Scientist: What surface does this minibinder cover on its target, an Fe2OG dioxygenase domain-containing protein from a viral metagenome?
The target sequence is: MTYGLDRYIYINEYSLSKDLCDEIINLFEEEEKKGPGSTFGGIQPKIKDTIDYDIEVDNKKWERIRQTLIVELINNIELYASKLDTQIYNSQVLDINQPNQSDGIKYYTFKELYVDGLFFETIMVQKYKSNKGRYVFHNDASFESTQQRNRVLTYIYYLNDVEEGGETQFWDNYKVKPKKGQLVLFPASWIFPHSGLMPISSDKYIITGWIYEKSTTR
The starting binder is: MSKIFIELILTPDDNALLAVEDPKRPIFYVRRFNKKLSKKKKEKLKKLIEEYQDEVLKLSLEGEEESIDEVIEEVVEKVEKILEEED

Co-folded model of the target and the binder:
Amino acid sequence: MTYGLDRYIYINEYSLSKDLCDEIINLFEEEEKKGPGSTFGGIQPKIKDTIDYDIEVDNKKWERIRQTLIVELINNIELYASKLDTQIYNSQVLDINQPNQSDGIKYYTFKELYVDGLFFETIMVQKYKSNKGRYVFHNDASFESTQQRNRVLTYIYYLNDVEEGGETQFWDNYKVKPKKGQLVLFPASWIFPHSGLMPISSDKYIITGWIYEKSTTR
Amino acid sequence: MSKIFIELILTPDDNALLAVEDPKRPIFYVRRFNKKLSKKKKEKLKKLIEEYQDEVLKLSLEGEEESIDEVIEEVVEKVEKILEEED
Repeated sequence: MTYGLDRYIYINEYSLSKDLCDEIINLFEEEEKKGPGSTFGGIQPKIKDTIDYDIEVDNKKWERIRQTLIVELINNIELYASKLDTQIYNSQVLDINQPNQSDGIKYYTFKELYVDGLFFETIMVQKYKSNKGRYVFHNDASFESTQQRNRVLTYIYYLNDVEEGGETQFWDNYKVKPKKGQLVLFPASWIFPHSGLMPISSDKYIITGWIYEKSTTR
Repeated sequence: MSKIFIELILTPDDNALLAVEDPKRPIFYVRRFNKKLSKKKKEKLKKLIEEYQDEVLKLSLEGEEESIDEVIEEVVEKVEKILEEED
């Protein structure tokens, strides 16, 4: 048994339906507001070479898709937290699903990530062109100063299969292969550096974004 | 496209998600209220969100716009009161 950091990489291979993935790709290709992807330093193709579209809150064409993505992401975040809590508390012979523990202690749980709500950054569709698109090694840690919140999670939905290339690589050799409808969740932390490897056999389409904690009032 | 939006998302399994978004800000709020909603509560929530959305729009047009955090706090409190009511 290993206790490596890859435990905190959550994968759901069947999160979005294939039809929804195709619909998103088709709408993205028709979208006039898509443009070159940026980093904090602006448009830098040597660092990030993608075509991005930010899904707008008041765009009726995207409304049902946006709502579906929000619901599905929340469902998976709850599963992610539950799996982590189960692993921890099985080792301590405690059942976190029982509402009244005999010792009267309120135990810390990963459920606290979402129970009082979460903050989402604008949901983004990204295209990596075959034999061109890429995103070098980086981490997603960030503090959003206007709303004073830390990033806590990154999500990536893969909207199509890519048979060769296009993996998300963590560290030196942990790779997640693009599979249509697959979701990956992981901490937006300095210790989860990753890259978007160049797709070779086809273009790669993903949905990606970040989730921020709710501020505590302590 | 310059005012805070409040959205109620009702799921097929009778849960509700609340989304509160300021299009001027990069980050929007989402919360699931993990309760199985009666038809009566669903209708009360829809009405609440409509009425509060109108109030937020009115304040924005009058130049008395609340922060997104203030809107979140107020609407969550109102939703929680409805969820606590007996059917």

Colleague: It covers a helical face from Arg66 to Glu78, the strand from Leu118 to Glu121, and nearby loops. The binder's third strand pairs with that target strand. All structures and binding effects here come from computation, not measurement. Each variant mutates the template, the best binder so far.

Scientist: What happens with Phe5 to Ser, Tyr29 to Lys and Asp69 to Asn?

Colleague: Predicted affinity is far lower. Ser5 only grazes target Val57, and Lys29 keeps its hydrogen bond to target Asp116 but leaves Gly117. In the binder's second helix, uncharged Asn69 loses the salt bridge to target Arg149. Any of these could contribute.

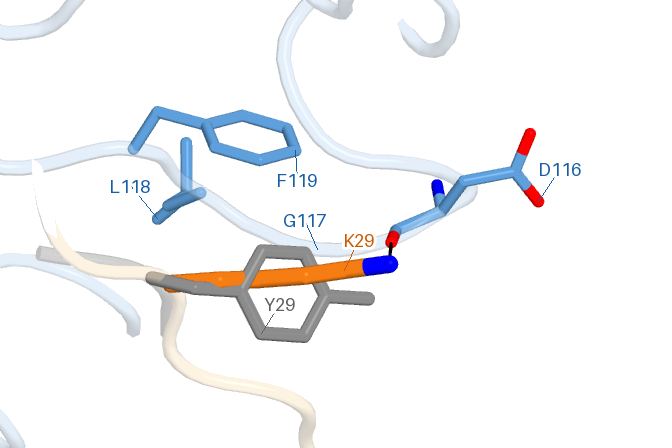
Tyr29 to Lys near target Asp116, Gly117 and Phe119, with the old side chain gray, the new one orange and target residues blue. Each close-up shows one of several predicted models, with close polar atoms joined by dashes; only those that persist from model to model count as bonds in the text.

Scientist: And Phe5 to Ala, Leu17 to Gly and Glu21 to Gly?

Colleague: The predicted effect is strongly negative. All three positions lose their contacts, including Leu17's with target Val71 and Ile74, and Glu21's salt bridge to target Arg66. Glycines may also destabilize the binder's second strand.

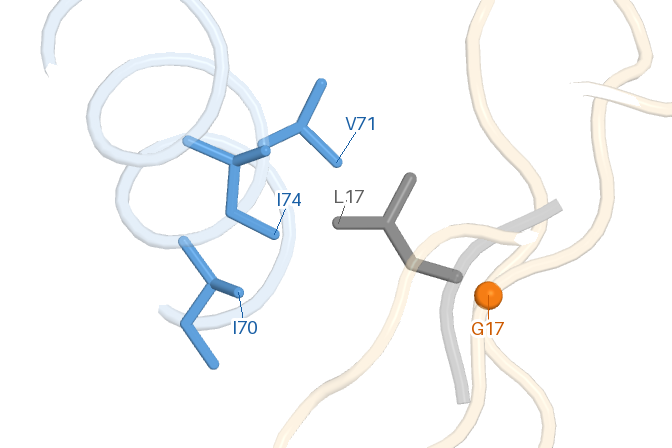
Leu17 to Gly near target Ile70, Val71 and Ile74.

Scientist: What about Thr11 to Ser, Arg25 to His and Arg31 to Lys?

Colleague: Predicted affinity is about the same. Ser11 scarcely reaches target Val71, but His25 adds contact with target Thr146, and Lys31 hydrogen-bonds to the backbone of target Val115. Small gains and losses may cancel.

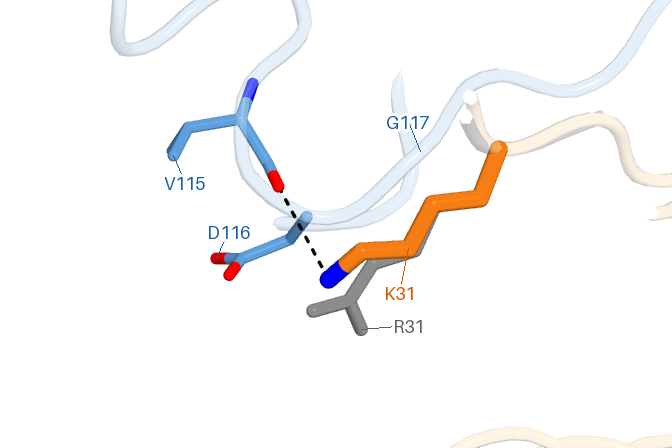
Arg31 to Lys near target Val115, Asp116 and Gly117.

Scientist: What does Pro26 to Lys do?

Colleague: It is predicted to boost binding, and becomes the template. At the start of the third strand, Lys26 keeps the backbone pairing with target Thr122 and adds another hydrogen bond to it. Binder Phe28 also gains contact with target Thr122 and Ile123. Unlike proline, lysine has a backbone NH to donate, which may help the strands pair.

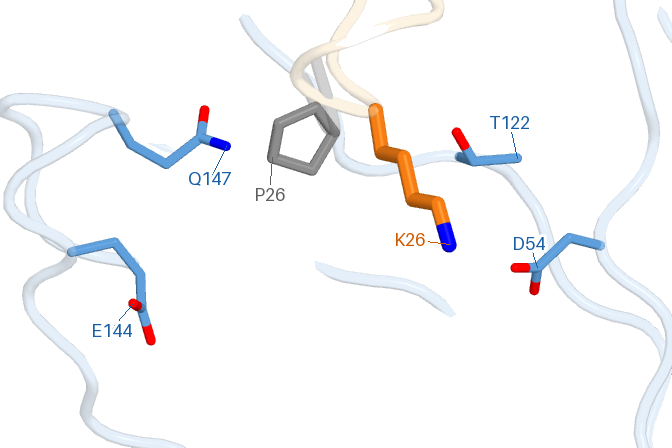
Pro26 to Lys near target Asp54, Thr122, Glu144 and Gln147.

Scientist: How about Glu7 to Phe, Leu17 to Ser and Tyr29 to Phe?

Colleague: This variant is predicted to bind more weakly. Phe7 reaches target Val57 but gives up the salt bridge to Arg66 and hydrogen bond to Gln67. Phe29 loses its hydrogen bond while reaching target Lys214. Small, polar Ser17 leaves target Val71 and Ile74, so lost hydrophobic contact is again a possible cause.

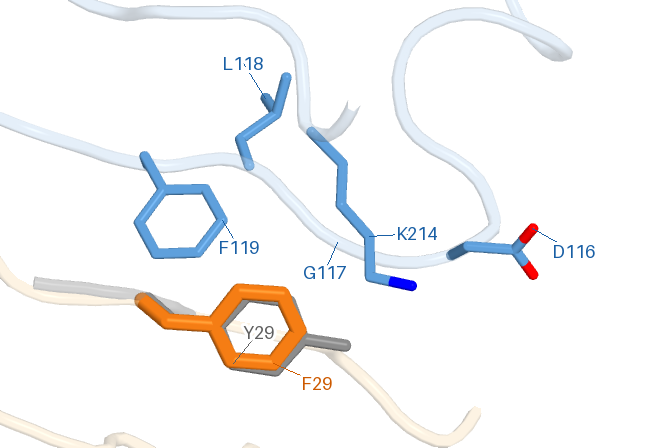
Tyr29 to Phe near target Asp116, Gly117, Phe119 and Lys214.

Scientist: And Ile27 to Thr?

Colleague: The predicted effect is neutral. Threonine hydrogen-bonds to target Gln147, where isoleucine simply rested against it. Both are beta-branched and suit a strand, which may explain the even trade.

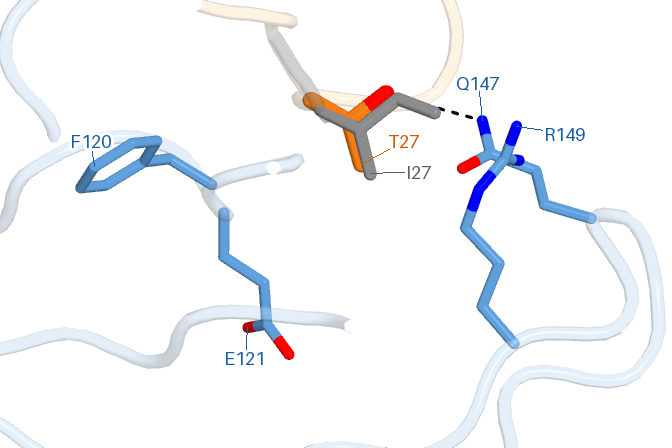
Ile27 to Thr near target Glu121, Gln147 and Arg149.

Scientist: What comes of Ile27 to Leu, Tyr29 to Arg and Arg31 to Ile?

Colleague: Together they are predicted to diminish binding. Leu27 shifts to target Glu121, Glu144 and Tyr212, Arg29 loses hold of target Asp116, and Ile31 makes no lasting contact. Binder Val30 also loses its backbone hydrogen bond to target Leu118, suggesting that the strand pairing frays.

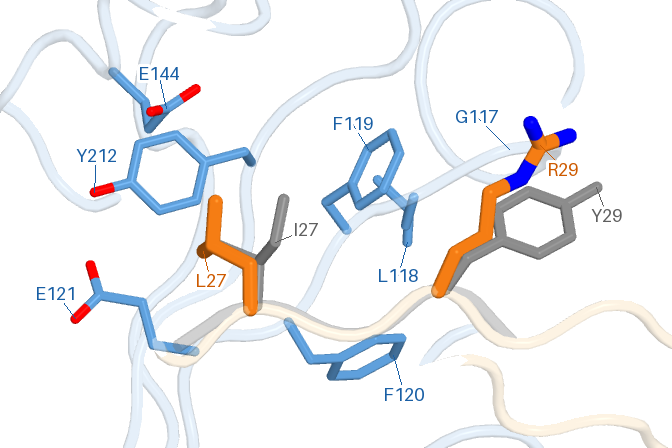
Ile27 to Leu and Tyr29 to Arg near target Gly117, Phe119, Glu121, Glu144 and Tyr212.

Scientist: What about Phe5 to Ala, Pro23 to Lys and Asp69 to Glu?

Colleague: Predicted affinity hardly changes. Ala5 lets go of target Val57, while Lys23, in a binder loop, settles against it and may compensate. Glu69 preserves the salt bridge to target Arg149, so either acid seems to serve.

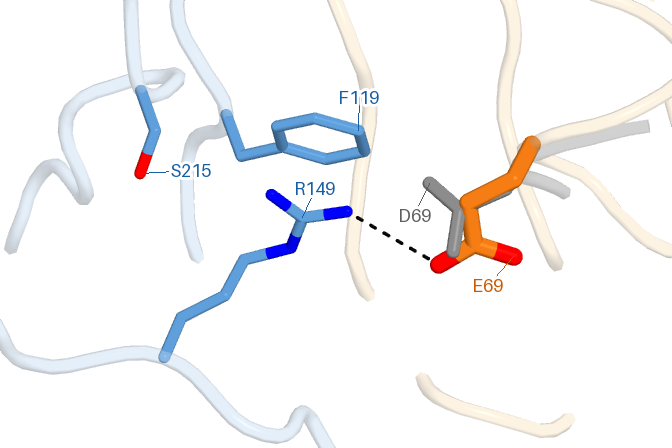
Asp69 to Glu near target Phe119, Arg149 and Ser215.

Scientist: And Tyr29 to Phe alone?

Colleague: The predicted effect is neutral. The hydrogen bond to target Asp116's backbone goes, but the ring stays against Gly117 and Phe119. The hydroxyl appears dispensable.

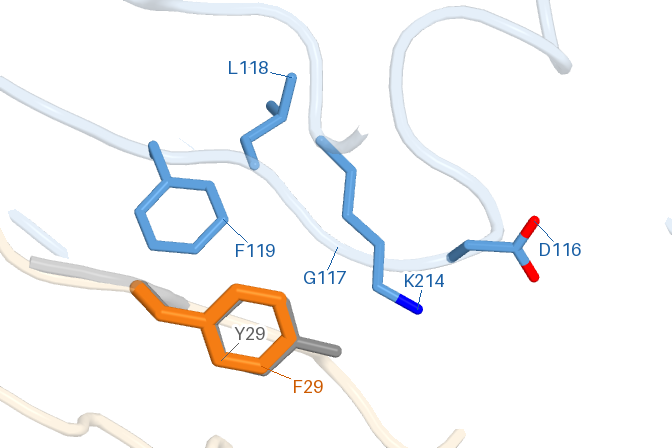
Tyr29 to Phe near target Asp116, Gly117, Leu118 and Phe119.

Scientist: What does Phe5 to Val do?

Colleague: It is predicted to bind about as tightly as the template. Valine still touches target Val57, so this spot on the first strand seems not to need a large ring.

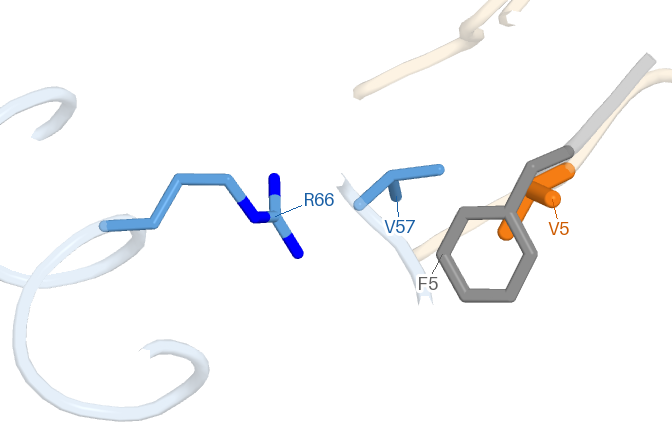
Phe5 to Val near target Val57 and Arg66.

Scientist: How do Arg25 to Phe, Phe28 to Leu and Asp69 to Val fare?

Colleague: Predicted affinity is much lower. Phe25 leaves target Gln147 and only brushes Thr146. Leu28 keeps its backbone pairing and contact with target Ile70 and Phe120, but no longer reaches Glu121, Thr122 or Ile123. Val69 trades the salt bridge for contact with target Arg218. Losing the ring and the acid could both matter, though neither is isolated.

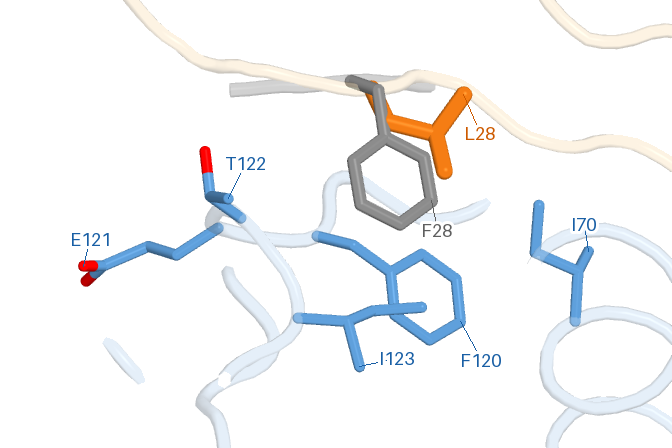
Phe28 to Leu near target Ile70, Phe120, Glu121, Thr122 and Ile123.

Scientist: And Arg31 to Lys alone?

Colleague: Predicted affinity is essentially unchanged. Lysine stays against target Gly117, though it leaves Asp116. Another long, positive side chain seems adequate beside this loop.

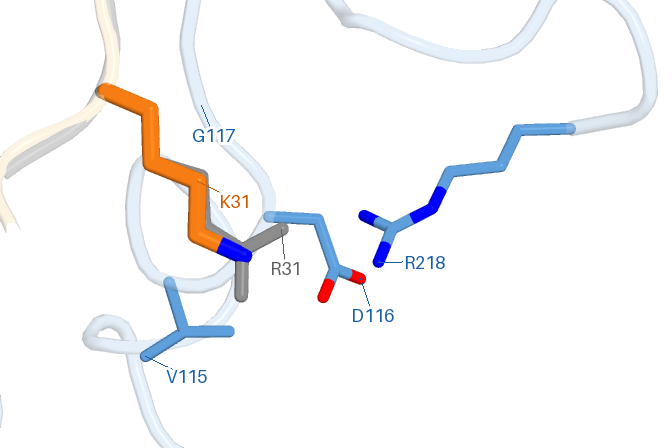
Arg31 to Lys near target Val115, Asp116, Gly117 and Arg218.

Scientist: What about Pro23 to Lys, Tyr29 to Phe and Arg32 to His?

Colleague: This variant is predicted to bind more tightly, and all three mutations enter the template. Lys23 lies against target Val57 and forms a salt bridge with Asp58. Phe29 loses its hydrogen bond but reaches target Lys214. His32 stays against target Ile74 and hydrogen-bonds to Glu78, replacing arginine's bonds to Asn75 and Glu78. Phe29 was neutral alone, and Lys23 appeared in a neutral variant without that bridge, so the gain may depend on the combination.

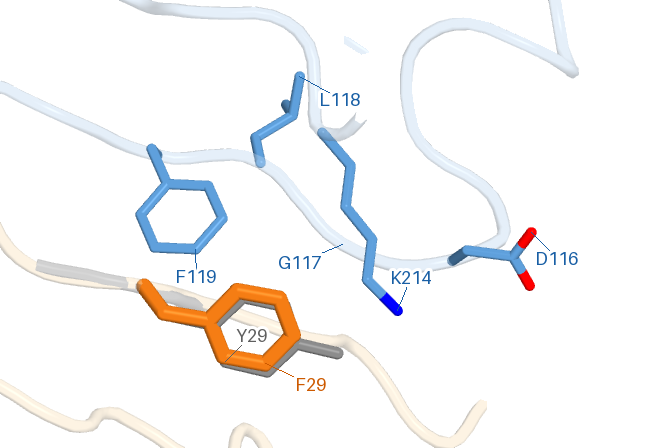
Tyr29 to Phe near target Asp116, Gly117, Phe119 and Lys214.

Scientist: And Lys23 to Ile, Lys26 to Asn and Arg31 to His?

Colleague: They are predicted to diminish binding sharply. Ile23 loses the salt bridge to target Asp58. Asn26 keeps its hydrogen bonds to target Thr122 but loses the bridge to Asp54 that Lys26 makes in this template. His31 leaves target Gly117. Removing positive charge opposite these acidic residues is a plausible cause.

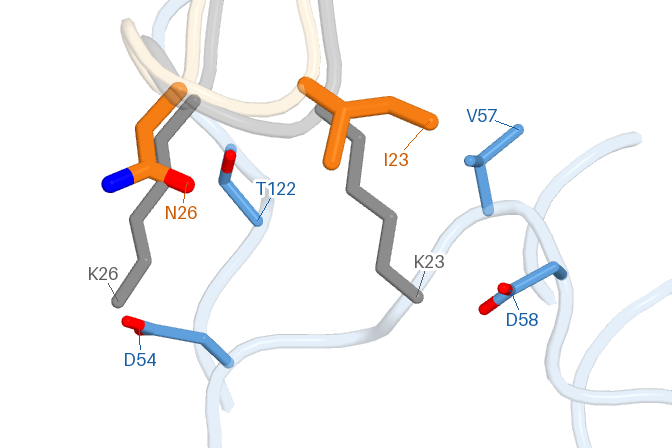
Lys26 to Asn and Lys23 to Ile near target Asp54, Val57, Asp58 and Thr122.

Scientist: What happens with Glu21 to Thr, Ile27 to Thr and Phe33 to Trp?

Colleague: The predicted effect is about neutral. Thr21 still touches target Val57 but loses the salt bridge to Arg66, suggesting that bridge is dispensable. Thr27 only skims the target, and position 33 has no stable contact before or after.

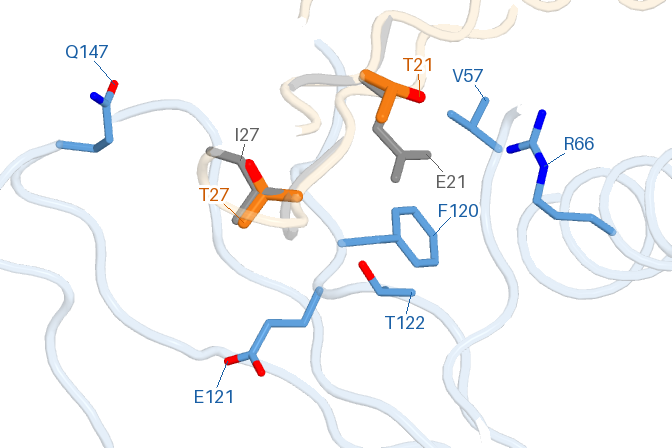
Glu21 to Thr and Ile27 to Thr near target Val57, Arg66, Glu121 and Gln147.

Scientist: Which design comes out best overall?

Colleague: The template carrying Pro23 to Lys, Pro26 to Lys, Tyr29 to Phe and Arg32 to His. Its predicted affinity is higher than the starting binder's, and its interface is modelled with confidence.
Its sequence is: MSKIFIELILTPDDNALLAVEDKKRKIFFVRHFNKKLSKKKKEKLKKLIEEYQDEVLKLSLEGEEESIDEVIEEVVEKVEKILEEED

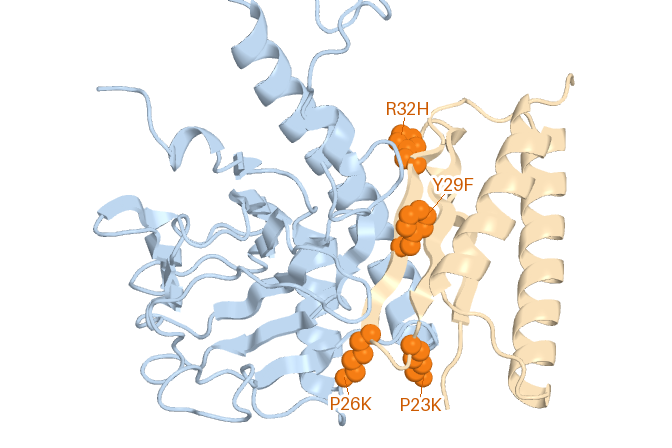
The final complex, with the target pale blue, the binder pale orange and side chains that differ from the start as orange spheres.

Scientist: So what does this target want from a binder?

Colleague: The predictions favor a strand paired with target Leu118 through Thr122, using binder positions 26, 28 and 30. Lysine in place of Pro26 is the only gain shown in isolation, so the remaining preferences are less certain.

They favor hydrophobic Leu17, Phe28 and Val30 against the target helix around Ile70 and Ile74, and an aromatic ring at 29 against target Phe119. Charges should complement the target: lysines at 23 and 26 facing Asp58 and Asp54, and an acid at 69 facing Arg149. Arginine or lysine suits 31, and histidine at 32 fits beside target Glu78. Positions 5 and 27 tolerate smaller side chains.

The changes to avoid, each seen only in combinations with lower predicted affinity, are shrinking Leu17, removing the ring at 28 or 29, neutralizing 69, and stripping the positive charges from 23, 26 and 31.